# Changing an antibody's side chains against a NIPSNAP protein

The target is a bacterial NIPSNAP domain-containing protein: MITYIELWKAKSTWNDLSKEERENYTNGLGPAIQKLLDNGVQIISWGANDTATVKKVGYDYFAVWSFPSEDAAREFEKMVESVGWHNYFDQVNASGMTTSPQEVIGQMIQAEALAV

The starting antibody Fv, numbered sequentially along each chain: VH: EVQLQESGPSLVKPSQTLSLTCSVTGDSITKHRWSWIRKFPGNKLEYMGYIGKSGDTDYHPSLKSRISITRDTSKNQYYLQLNSVTTEDTATYYCARYPFDYWGQGTSVTVSS VL: DIVLTQSPATLSVTPGDSVSLSCRASQSVINNLHWYQQKSHESPRLLIKYASKLESGIPSRFSGSGSGTDFTLSINSVETEDFGMYFCQQSLFPHLTFGGGTKLEIK

This is the structural model for those sequences.
């Protein structure tokens, strides 16, 4: 299982659209998202970043996904590019194998470099 | 009600700068994205670039070194400058409002010695 | 850039015929494909937006279909005012691109 975090904010290209144009874009994403869900991808949560958060990131929205495999995560990334998402949104991602607090803390204690 | 009108020279010599004006009535240029599009002999359309609501610009990579799009919000006008023109820049030039529901009538520009 | 290939380059018909014009994209543009008409000495006129949405004021004899890479503009019972150039245009990817056009002419 892969945990995948997206953080994004709108570019001027998105802000220049009318409400109708933004709705048309988001409505066109539905079938692509449904295909991901049919293939075992799960939405964990989506939300708006709170401005009161300490050490907050410079992005407006977050999404957290669970992918059944690394291949599913790579297909998701191809889908995001194929729908022109990056034309409208600045985005950063974080992802990796879902493990446990014990495993993460253990790695931190050993101070070993994580694989890229 | 929204109207766009191109103006500028119809003849430009090679190596000179082509300068065109789009005058907009019936709408504010700060409320939309405004583009320049040209049509070559042979009916080929080329998107050249835009100026956005905030005044930000983006240009087609093939023109990026030679093109500038600017605006004057007090005159409700936006402008095209295309430097170092050649005969291959001979075209009809249009201004258009994104998502291209309103176009100017077009202005024919010939680049010739 | 996304290449839009229109076919046929020229289509000769008699008024009253029904016709279909093709636009093929070099990669998927989903539904971000728009159709324009341009008559001699006129500016382009938006007919169809987002593959299939008829623009306000456009006659219902015009319709659009398709998604992904293959798109069709259909004219049911061509009228004499329909002759001219037809262009497709994609808006999903920078930079926006147009097809090479199809000329609809009287037979």
């Amino acid at each position: 299982m892969i945990t995948y975090i997206e953080l994004w904010k709108a570019k001027s290209t998105w802000n220049d659209l009318s409400k109708e144009e933004r709705e048309n874009y988001t409505n066109g994403l539905g079938p692509a998202i449904q295909k991901l869900l049919d293939n075992g991808v799960q939405i964990i949560s989506w939300g708006a970043n709170d401005t009161a958060t300490v050490k907050k990131v410079g992005y407006d929205y977050f999404a957290v996904w669970s992918f059944p495999s690394e291949d599913a995560a790579r297909e998701f990334e191809k889908m995001v590019e194929s729908v022109g998402w990056h034309n409208y949104f600045d985005q950063v991602n974080a992802s990796g194998m879902t493990t446990s607090p014990q495993e993460v803390i253990g790695q931190m204690i050993q101070a070993e470099a994580l694989a890229v | 009600e929204v109207q766009l009108q191109e103006s500028g020279p119809s003849l430009v010599k090679p190596s000179q700068t082509l300068s065109l004006t789009c005058s907009v009535t019936g709408d504010s240029i700060t409320k939309h994205r405004w583009s320049w599009i040209r049509k070559f002999p042979g009916n080929k359309l080329e998107y050249m670039g835009y100026i956005g609501k905030s005044g930000d610009t983006d240009y087609h990579p093939s023109l990026k070194s030679r093109i500038s799009i600017t605006r004057d919000t007090s005159k409700n006008q936006y402008y095209l400058q295309l430097n170092s023109v050649t005969t291959e820049d001979t075209a009809t030039y249009y201004c258009a409002r994104y998502p291209f529901d309103y176009w100017g009538q077009g202005t024919s520009v010939t680049v010739s010695s | 850039d996304i290449v839009l290939t229109q076919s046929p380059a020229t289509l000769s018909v008699t008024p009253g015929d029904s016709v279909s014009l093709s636009c093929r994209a070099s990669q998927s543009v989903i539904n971000n494909l728009h159709w324009y008409q341009q008559k001699s000495h006129e500016s382009p006129r938006l007919l169809i937006k987002y593959a299939s949405k008829l623009e306000s004021g456009i006659p219902s004899r015009f319709s659009g279909s398709g998604s992904g890479t293959d798109f069709t503009l259909s004219i049911n019972s061509v009228e004499t005012e329909d002759f001219g150039m037809y262009f497709c245009q994609q808006s999903l990817f920078p930079h926006l691109t147009f097809g090479g056009g199809t000329k609809l002419e009287i037979k």

Every structure and binding effect described here is a computed prediction rather than a measurement.

## 1. Heavy P99K and light K53R

With heavy P99K and light K53R, predicted affinity decreases sharply. The proline rests against target E21, while the lysine only grazes target N24. A new lysine near a glutamate looks attractive, but this mutant cannot be placed reliably on the target, so the cause is unclear. The starting design remains the running best.

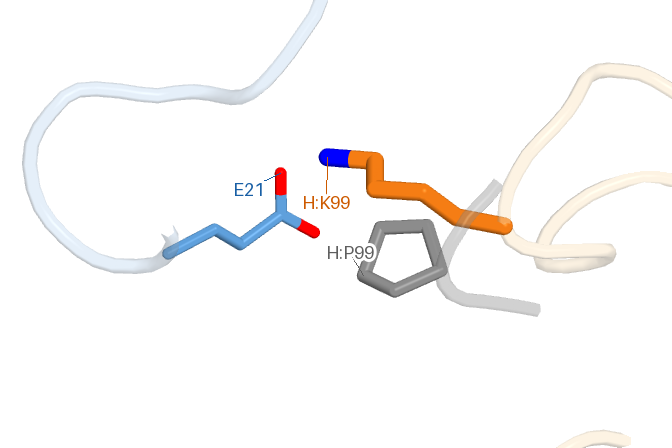
Heavy P99K beside target E21, with the old side chain gray, the new one orange and the target blue. Here and below, any dashes link polar atoms that lie close in one sampled model; the description keeps to bonds found in a majority of the models.

## 2. Heavy Y98D and light L96S

Heavy Y98D with light L96S is predicted to be helpful, and both carry forward. The aspartate gives up the tyrosine's packing on target E21 and puts like charges close together, which looks unfavorable. However, heavy R33 switches its salt bridge from target D16 to E21, and heavy K53 gains a hydrogen bond to the backbone of target L17. That rearrangement may outweigh the repulsion. Light 96 has no stable target contact in either form.

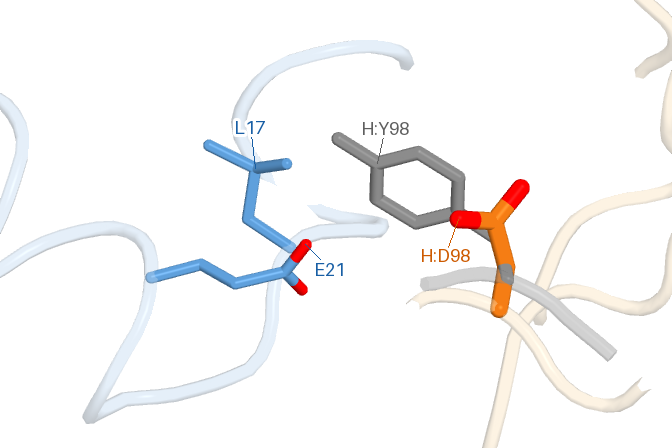
Heavy Y98D with target L17 and E21.

## 3. Heavy D56I and heavy P99T

Computed binding holds about level with heavy D56I and P99T, and neither is kept. Isoleucine loses a hydrogen bond to target S12 but removes a negative charge near target D16, possibly an even trade. Threonine sits against target E21 as proline does.

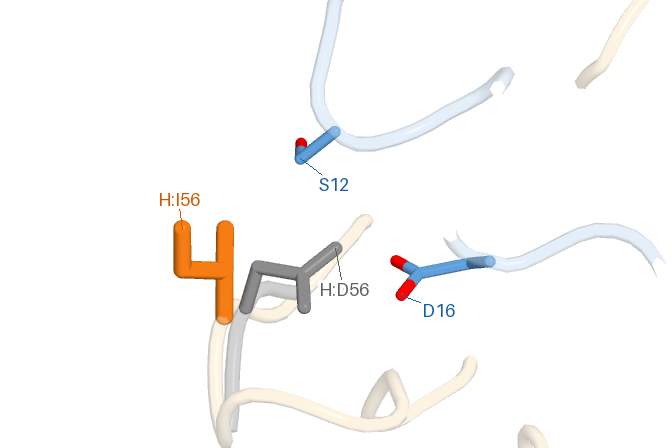
Heavy D56I with target S12 and D16.

## 4. Heavy R33Y and light L92R

Heavy R33Y and light L92R send computed binding far down and are dropped. Tyrosine cannot reproduce the arginine's salt bridge to target E21, and light R92 brings charge where leucine lies against target Y25 and V83. Either could hurt, but there is no dependable model of this complex to inspect.

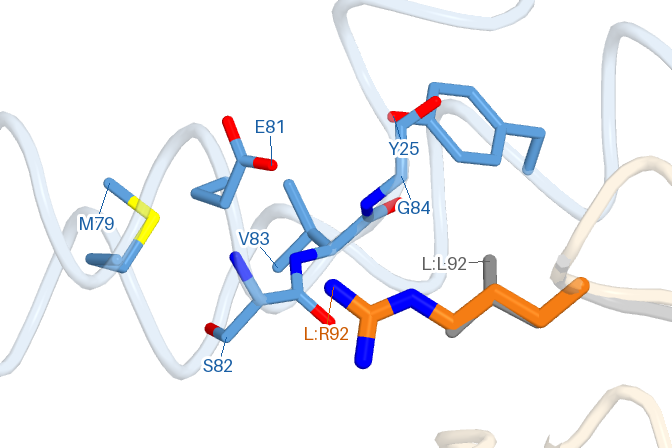
Light L92R laid onto the earlier design's pose, near target Y25, V83 and G84.

## 5. Heavy Y50F and light Y50H

Pairing heavy Y50F with light Y50H is predicted to be harmful, so both tyrosines stay. Heavy 50 only brushes the target in either form. At light 50, the smaller histidine keeps contact with target N24 but loses E21. Reduced packing may explain the decline, though the changes cannot be separated.

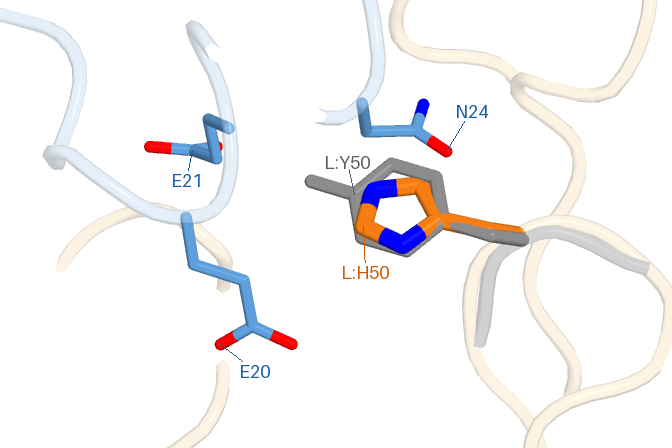
Light Y50H with target E20, E21 and N24.

## 6. Light N31D and light K49D

Predicted affinity decreases steeply with light N31D and K49D, and neither is retained. In the running best, light N31 hydrogen-bonds to target N24 and light K49 forms a salt bridge with target E20. The mutant's placement is uncertain, but this acidic stretch of the target plausibly repels the added aspartates.

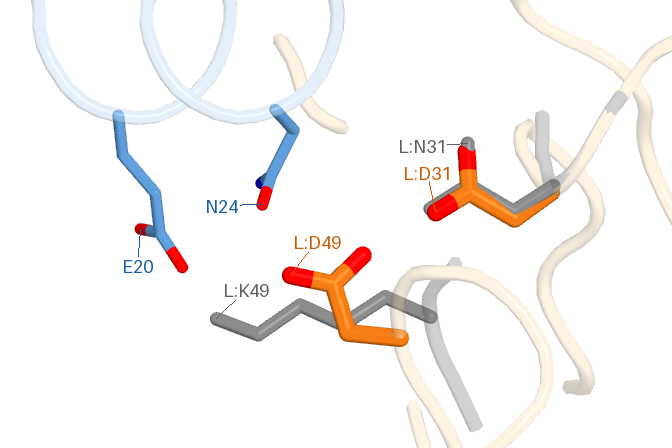
Light K49D and N31D with target E20 and N24.

## 7. Heavy R33Y and heavy K53R

Together, heavy R33Y and K53R are predicted to be very harmful and are discarded. Heavy R33 normally pairs with target E21, while heavy K53 hydrogen-bonds along target N15, D16 and L17. No convincing bound arrangement emerges. Both mutants containing heavy R33Y fare badly, which casts suspicion on it without isolating it.

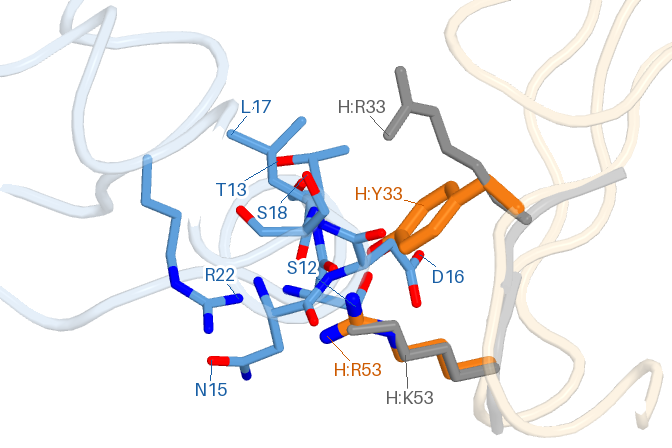
Heavy K53R and R33Y laid onto the earlier design's pose, near target N15, D16, L17 and R22.

## 8. Light Y50R

On its own, light Y50R makes computed binding go down, so the running best stands. Arginine gains a salt bridge to target E20 and still touches N24, but loses the packing on target E21. Light F93 also slips off target S82. The aromatic ring seems to suit this spot better than an extra charge pair.

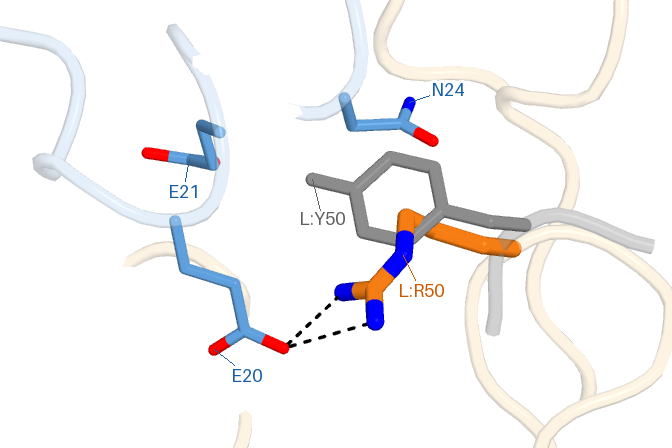
Light Y50R with target E20, E21 and N24.

## 9. Light N32Q

Predicted affinity increases with light N32Q, which joins the running best. The longer glutamine gives up a hydrogen bond to target N24 and only skims the surface, so the benefit probably comes through its neighbors. Light I30 now packs against target Y25, while light N31 meets target G28 and moves its own hydrogen bond to the backbone of target N24.

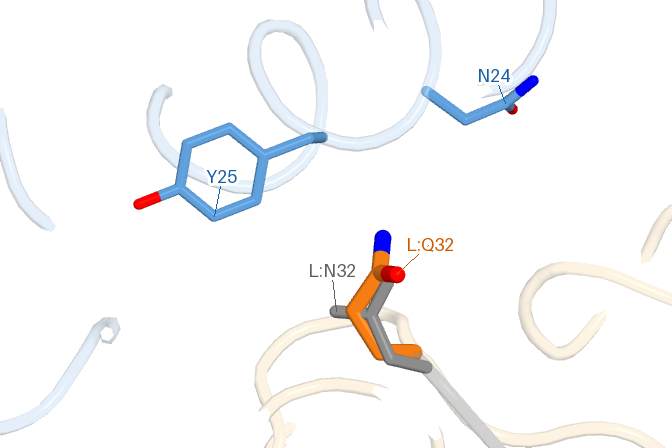
Light N32Q with target N24 and Y25.

## 10. Light P94L

Light P94L is predicted to be harmless but brings no clear gain, and the running best is unchanged. Leucine preserves the contact with target N87 and also reaches target T13. That added contact apparently counts for little here.

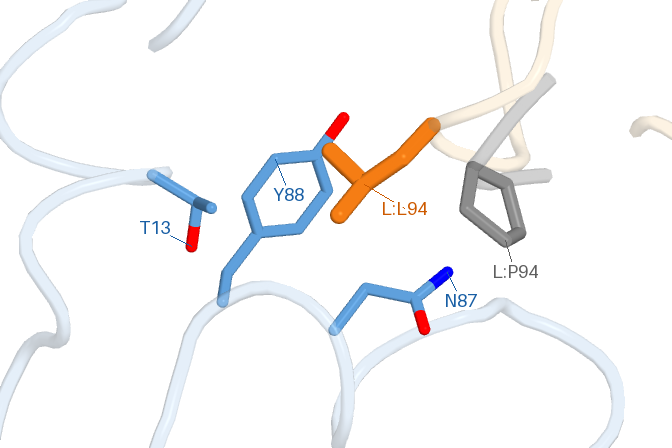
Light P94L with target T13, N87 and Y88.

## 11. Heavy K53H and light Q32T

Computed binding goes down sharply with heavy K53H and light Q32T, and both are set aside. Histidine still hydrogen-bonds to target N15 and D16 but misses the backbone of L17. With the shorter threonine, the recently gained contacts of light I30 and N31 disappear. Either loss could matter, and new heavy-chain contacts with target S12 and D16 do not compensate.

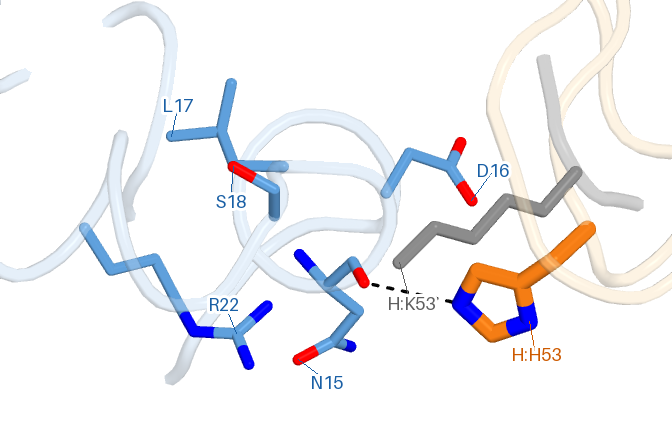
Heavy K53H with target N15, D16, L17 and R22.

## 12. Heavy D58I and light P94L

When heavy D58I accompanies light P94L, predicted affinity increases, giving a new running best. The aspartate has no lasting target contact, whereas isoleucine settles against target T13. Light L94 touches that same threonine, plus target N87 and Y88. Since the leucine alone makes little difference, the gain appears to need heavy I58, either by itself or as part of a shared nonpolar patch.

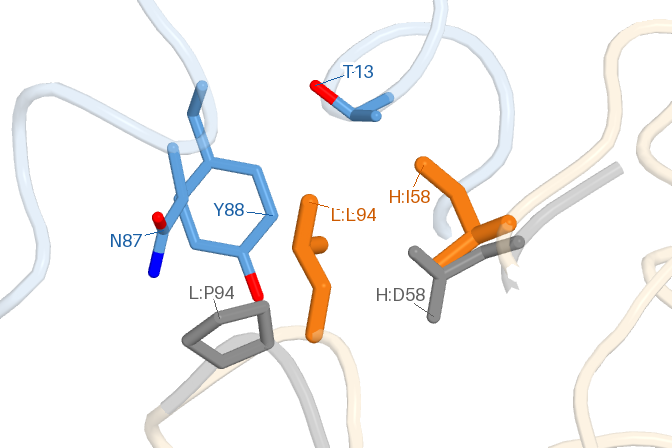
Light P94L and heavy D58I with target T13, N87 and Y88.

## 13. Light K49R and light L94A

The combination of light K49R and L94A is predicted to be harmful and is not kept. Arginine preserves the positive charge yet loses the salt bridge to target E20. Alanine falls short of target T13 and Y88 and scarcely reaches N87. Both losses are plausible causes.

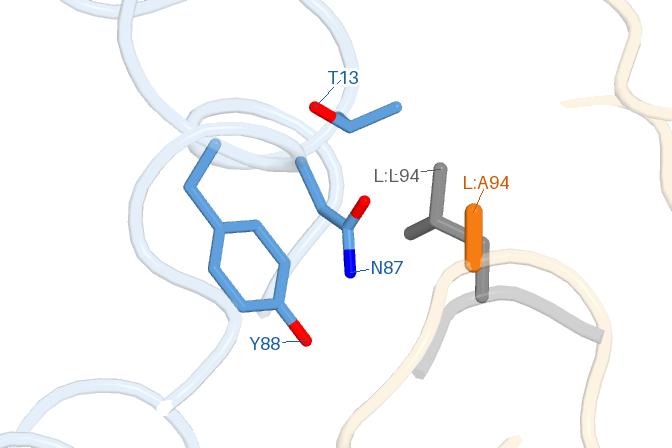
Light L94A with target T13, N87 and Y88.

## 14. Heavy F100L and light L33F

Computed binding goes up with heavy F100L and light L33F, and both enter the running best. Neither position holds a target contact before or after, so the changes may act by repositioning the loops. Heavy S54 gains hydrogen bonds to target D16, heavy R33 packs against target L17, and the charge of heavy D56 no longer crowds target D16. In exchange, heavy K53 loses its bond to the backbone of target N15.

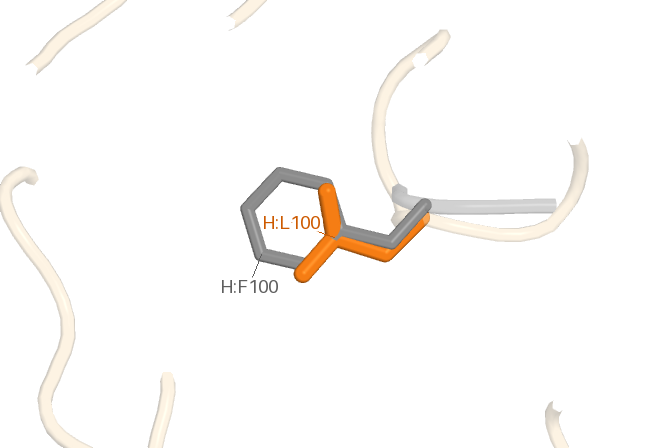
Heavy F100L, with no target residue close enough to draw.

## 15. Light E55H and light H95S

Light E55H and H95S leave predicted affinity essentially unchanged and are not adopted. Neither the old nor the new side chains engage the target consistently, which fits the flat result.

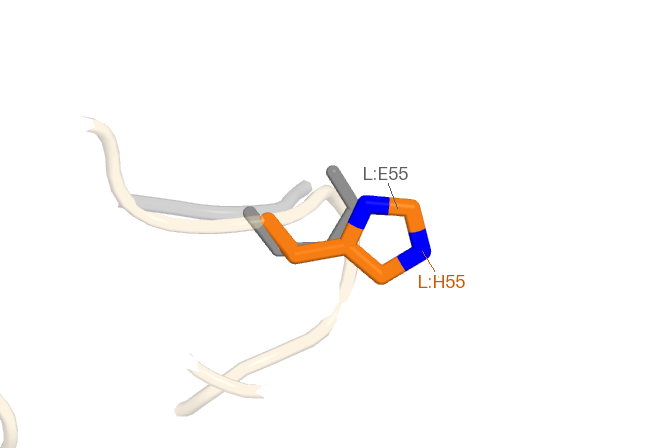
Light E55H, with no target residue close enough to draw.

## What the predictions favor

The overall best is mutant 14, with predicted affinity far above the start. It carries heavy D58I, Y98D and F100L, plus light N32Q, L33F, P94L and L96S, and its interface is modelled with confidence.

Its sequence: VH: EVQLQESGPSLVKPSQTLSLTCSVTGDSITKHRWSWIRKFPGNKLEYMGYIGKSGDTIYHPSLKSRISITRDTSKNQYYLQLNSVTTEDTATYYCARDPLDYWGQGTSVTVSS VL: DIVLTQSPATLSVTPGDSVSLSCRASQSVINQFHWYQQKSHESPRLLIKYASKLESGIPSRFSGSGSGTDFTLSINSVETEDFGMYFCQQSLFLHSTFGGGTKLEIK

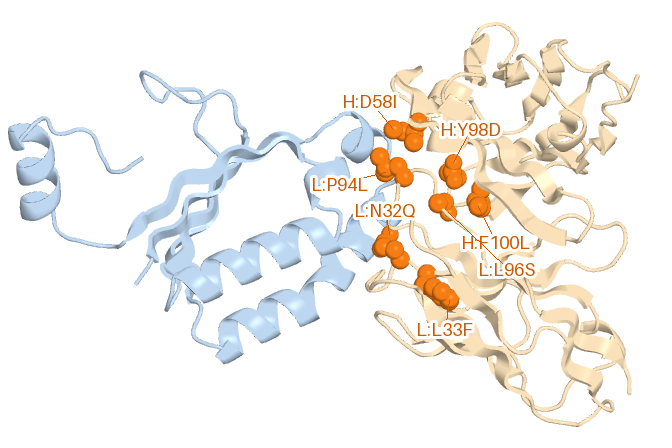
The final complex, with the target pale blue, the binder pale orange and side chains that differ from the start as orange spheres.

Along the target's acidic stretch, the predictions favor specific positive side chains: arginine at heavy 33 for target E21, lysine at light 49 for target E20, and lysine at heavy 53 beside target D16 and L17. Near target N24 and Y25, they prefer tyrosine at light 50, asparagine at light 31 and glutamine at light 32.

Elsewhere they favor sizeable nonpolar side chains: heavy I58 and light L94 around target T13, and light L92 on target V83. Positions without direct contact, such as the pair heavy L100 and light F33, can help too.

The clearest change to avoid is arginine at light 50. With less certainty, because the changes come in pairs, the predictions also discourage acids at light 31 and 49, charge at light 92 or heavy 99, shorter side chains at light 32 and 94, and replacing any of the positive anchors, even with a similar residue.